Client: The target is a DUF1127 domain-containing protein from Rhodobacterales.

Its sequence is: MANMNTLAPHVSGSTFGQVIIDTIADLRDRRAQRAVYRRVYNELSAMGPRELADIGISRNNIAEIAKQSAYGL

The starting minibinder is: MEEIEKEIEELQEMAIKELKKAGKKSKGKSFLFFPVYLLTMLRKRLKSIKNNSPSARRAFRRMLRLMRRNLREFLRRSRRRRRRSS

Consultant: All the structures and binding effects we discuss are computed, not measured.

Client: With F to I at position 60 and N to D at position 70, does the first candidate hold the target as well as the start?

Consultant: No, it is predicted to hold far less well. Binder F60 rests against target I55, and binder N70 hydrogen-bonds to target R39. With both replaced, no reliable bound arrangement emerges, and neither change can be blamed alone.

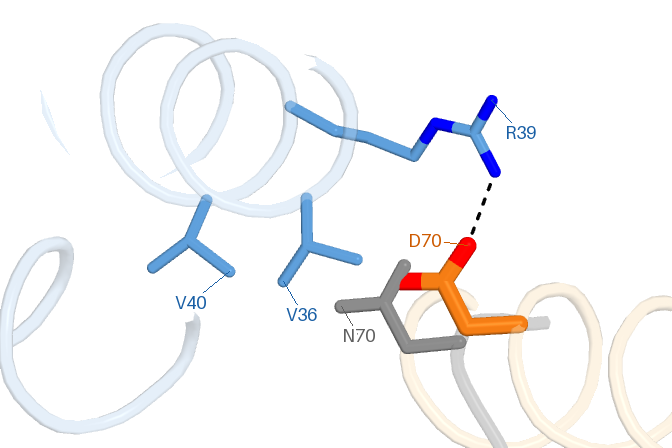
N to D at position 70, with the old side chain gray, the new one orange, and target V36, R39 and V40 blue. The close-ups each come from a single predicted structure, whose polar contacts are dashed; only those that persist from model to model count as bonds in the text.

Client: Should F to W at position 60 bind worse than the current lead?

Consultant: Yes, worse in the prediction. The new ring still meets target I55, but binder R45 loses that residue and trades its hydrogen bonds to the target backbone at A53 and D54 for one at G56. The extra bulk may displace this neighbour.

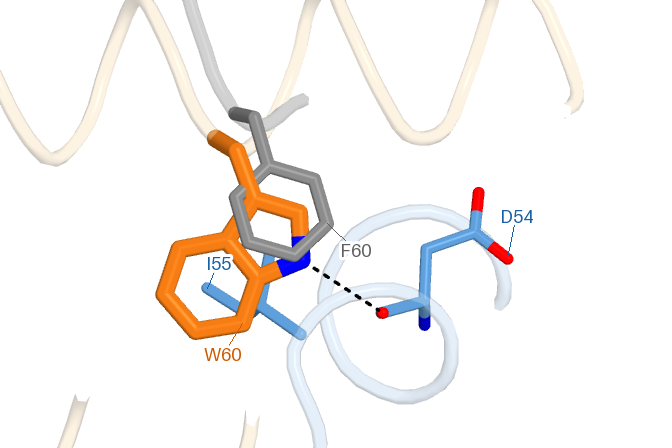
F to W at position 60, beside target D54 and I55.

Client: Does I to M at position 49 tend to improve or spoil binding?

Consultant: It is predicted to do neither, so isoleucine stays. Either side chain in this binder loop only grazes target D54.

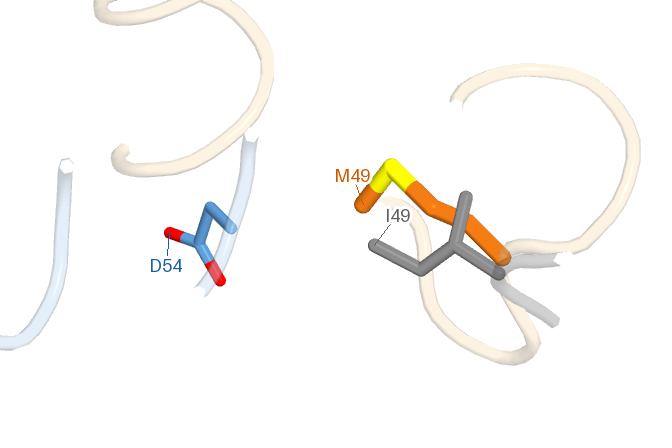
I to M at position 49, beside target D54.

Client: Which way do F to H at position 34 and R to E at position 69 push binding?

Consultant: Downward, as modelled. Binder F34, in helix 2, lies against target S69, and binder R69, in helix 3, against target R39. Both replacements hardly reach those partners, so either loss could matter.

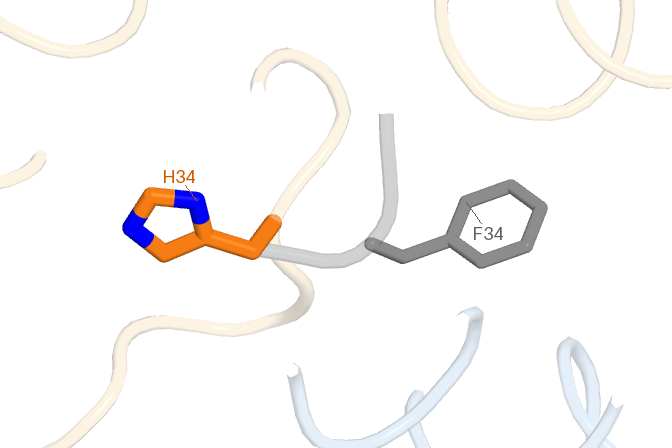
F to H at position 34, with the old binder overlaid on the new pose and no target residue near enough to draw.

Client: Does the candidate with A to L at position 56 hold on as well as before?

Consultant: No, its predicted hold is weaker. Leucine still touches target D54, but the hydrogen bonds to that residue from binder S55 and the backbone at position 56 disappear. Small alanine probably lets the start of helix 3 approach the carboxylate.

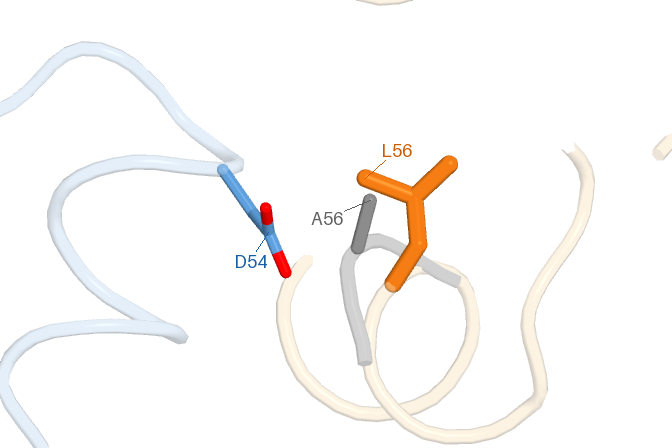
A to L at position 56, beside target D54.

Client: Should we expect weaker binding from L to Y at position 66?

Consultant: Yes, it is predicted to be far weaker. Binder L66 nestles among target R39, V40 and E43, whereas tyrosine yields no dependable pose. Its long, rigid ring may not fit there.

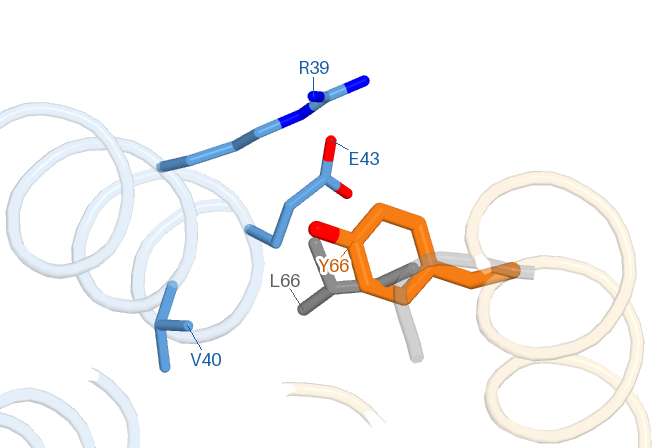
L to Y at position 66, with target R39, V40 and E43.

Client: Do R to E at position 69 and R to P at position 77 help or hurt?

Consultant: Together they hurt predicted binding. Binder E69 forms a salt bridge with target R39, but position 77 loses its contact with target A32. The pose shifts, and the salt bridges from binder E73 and R81 to target R39 and D29, respectively, break. Proline may distort helix 3, though its effect isn't isolated.

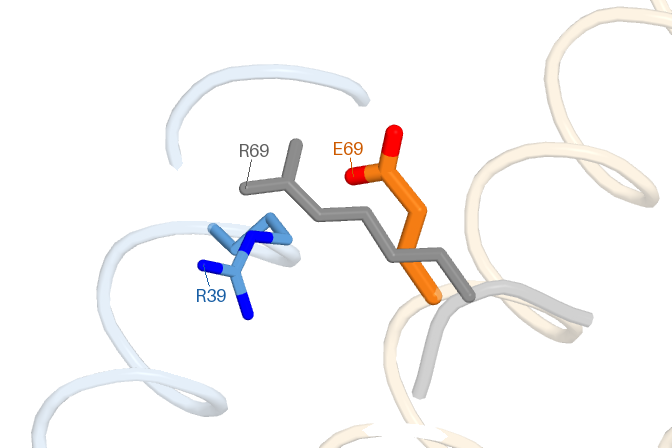
R to E at position 69, beside target R39.

Client: Where do L to G at position 42 and R to E at position 81 take binding?

Consultant: Sharply downward in the prediction, with no convincing complex. Binder L42 only brushes target I55, but glycine could loosen helix 2. Meanwhile, glutamate at position 81 could repel target D29, formerly its salt-bridge partner. Either or both may be responsible.

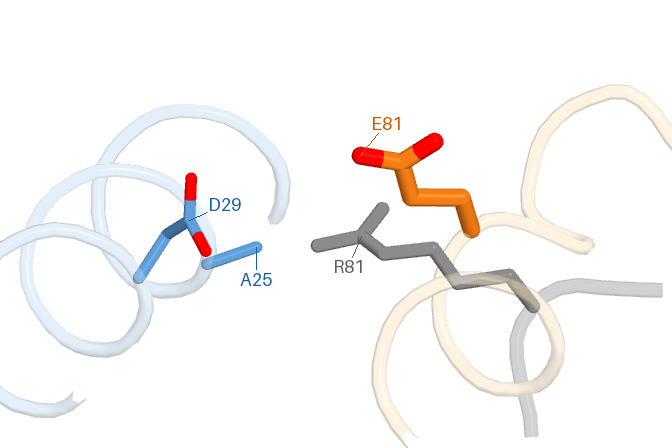
R to E at position 81, with target A25 and D29.

Client: With R to F at position 65, does the binder keep its grip?

Consultant: Yes, about equally well by prediction. Neither side chain makes lasting contact with the target, and the starting design remains the current lead.

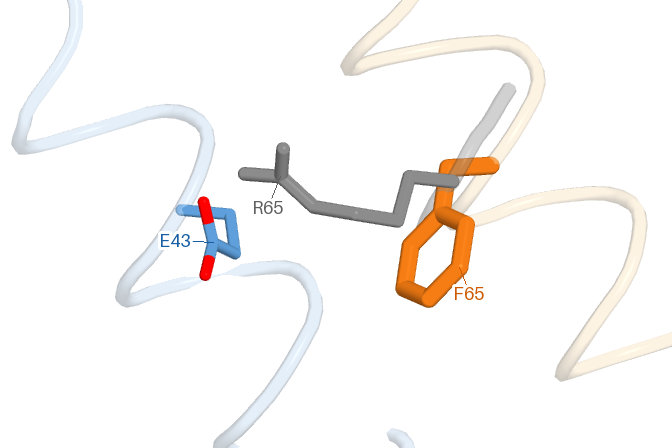
R to F at position 65, with target E43.

Client: Should F to I at position 31 bind worse?

Consultant: No, it is expected to bind better, and it becomes the current lead. Binder F31 has no stable partner, while isoleucine settles against target Y71 and G72. Binder L42 also gains contact with target I55, and binder F60 with target D54. The smaller, branched side chain may seat helix 2 more snugly.

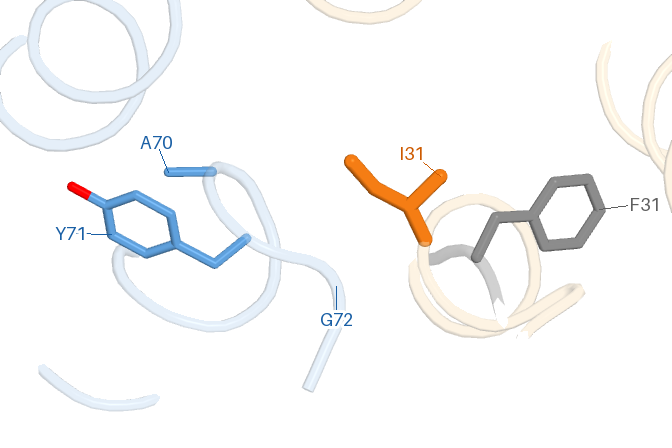
F to I at position 31, with target A70, Y71 and G72 and the old binder overlaid on the new pose.

Client: Is Y to S at position 37 likely to improve or spoil binding?

Consultant: It improves computed binding and joins the current lead. Neither residue steadily touches the target, so the effect seems indirect. Binder I31 gains target D29 and Q33, and binder F33 gains target Y71, while binder F34 and L42 lose contacts. That exchange doesn't clearly explain the gain.

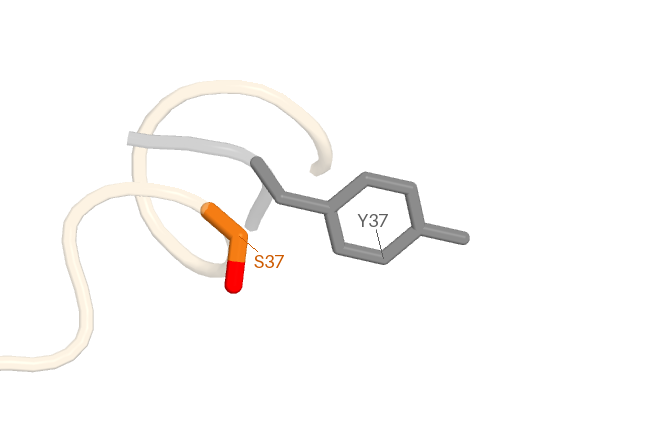
Y to S at position 37, with no target residue close enough to show.

Client: In which direction does L to F at position 66 move binding?

Consultant: Steeply downward, the prediction says. Phenylalanine still meets target R39, V40 and E43, but the binder shifts, losing the contacts its I31 and F33 have just gained. Taken with tyrosine, this suggests the site accommodates aromatic rings poorly.

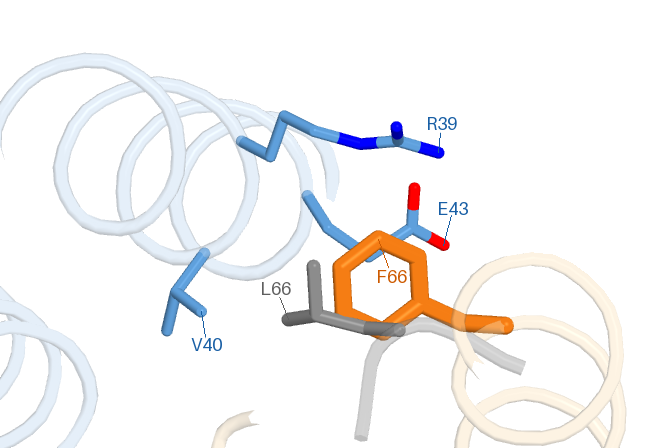
L to F at position 66, with target R39, V40 and E43.

Client: Does a candidate with P to E at position 35 and F to H at position 60 hold on as well as the current lead?

Consultant: Yes, and even better as modelled, so both carry forward. Binder P35 touches target S69, whereas glutamate has no regular partner. Histidine keeps phenylalanine's contact with target I55. Binder I31 moves to target A70 and Y71, and binder F34 regains target I65. Removing proline may steady helix 2, or histidine may suit the polar surroundings of target D54, but the credit can't be divided.

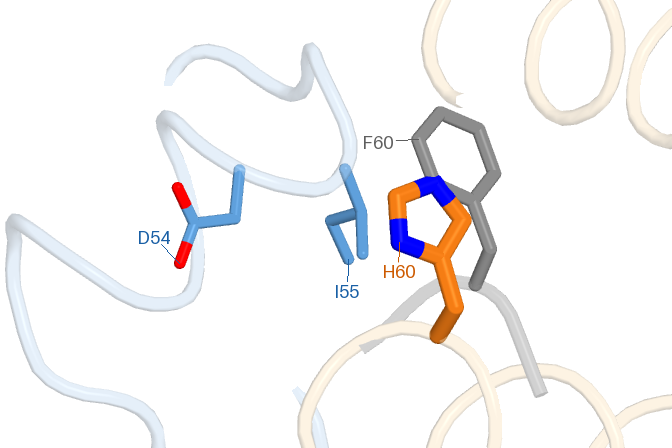
F to H at position 60, beside target D54 and I55.

Client: Would N to A at position 70 bind worse than this lead?

Consultant: Yes, predicted binding falls. Alanine touches target S69 but cannot make asparagine's hydrogen bond to target R39, which is probably the more useful interaction.

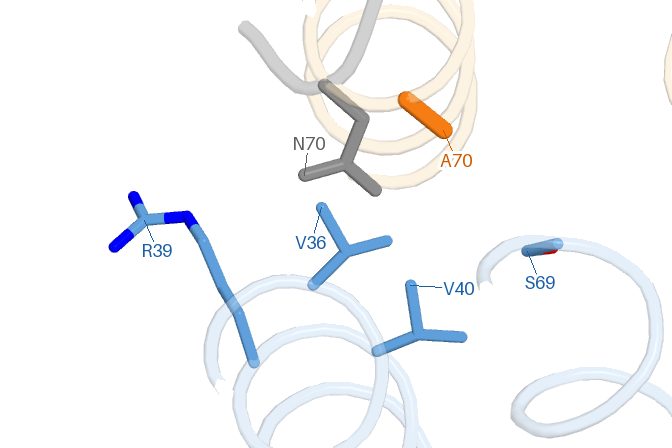
N to A at position 70, with target V36, R39, V40 and S69.

Client: Does R to E at position 69, on its own, help or harm binding?

Consultant: It is predicted to harm it. Binder R69 lies along target R39 despite their like charges, while glutamate scarcely reaches it. The salt bridges from binder E73 and R81 vanish too. Arginine's long side chain may be worth more in packing than it costs in repulsion.

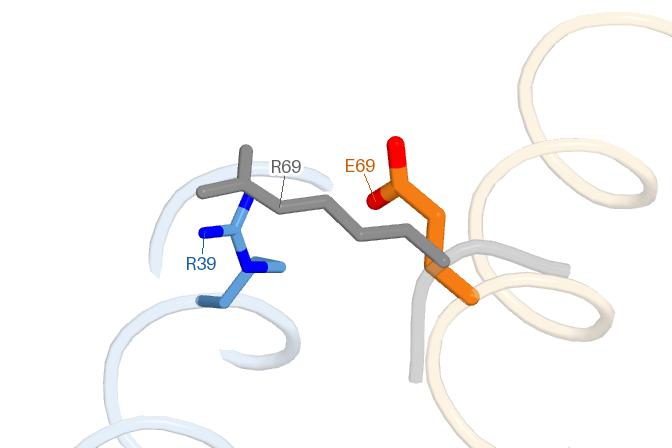
R to E at position 69, with target R39.

Client: Which way does I to M at position 49 push the current lead?

Consultant: Predicted binding stays put, and the change isn't kept. Both residues now rest against target D54, and their similar size may make them interchangeable.

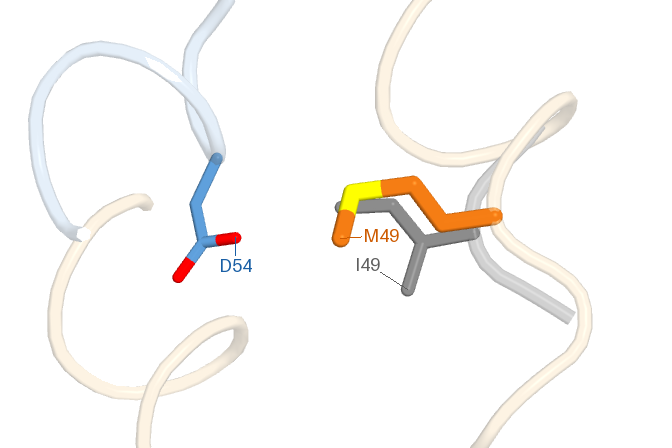
I to M at position 49, with target D54.

Client: Which design comes out best overall?

Consultant: The one combining F to I at position 31, P to E at position 35, Y to S at position 37 and F to H at position 60. It is predicted to bind far better than the start, with a confidently modelled interface.

Its sequence is: MEEIEKEIEELQEMAIKELKKAGKKSKGKSILFFEVSLLTMLRKRLKSIKNNSPSARRAHRRMLRLMRRNLREFLRRSRRRRRRSS

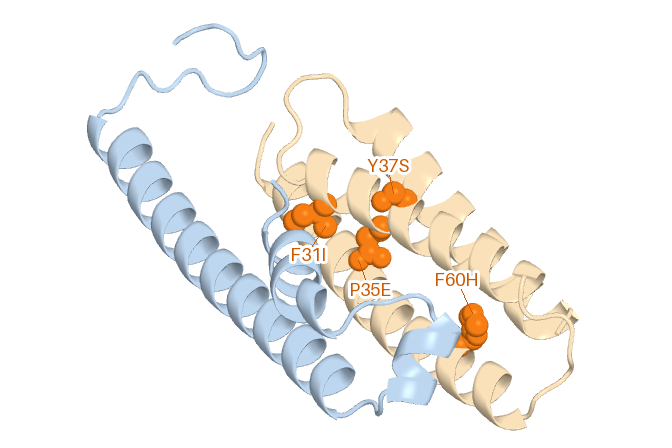
The whole final complex, with the target pale blue, the binder pale orange and side chains that differ from the start as orange spheres.

Client: What does this target want from a binder?

Consultant: Along binder helix 3, the predictions favor a nonpolar centre: leucine at 66 against target V40, and methionine at 63 against target L44, I55 and I57. Nearby, they favor small alanine at 56 and a modest ring at 60, beside target D54 and I55. Polar partners flank that centre. Binder R62 pairs with target E43 and E51, binder N70 and E73 with target R39, and binder R81 with target D29.

On helix 2, the favored design sets binder I31 against target A70 and Y71, and binder F34 against target I65, Q68 and S69. Binder R45 hydrogen-bonds to the target backbone at A53 and D54, and serine is preferred to tyrosine at binder position 37.

The predictions argue against giving the binder aromatic rings at 66, tryptophan at 60, leucine at 56, alanine at 70 or glutamate at 69. Glycine at 42, proline at 77 and glutamate at 81 are also suspect, though that evidence comes only from paired changes.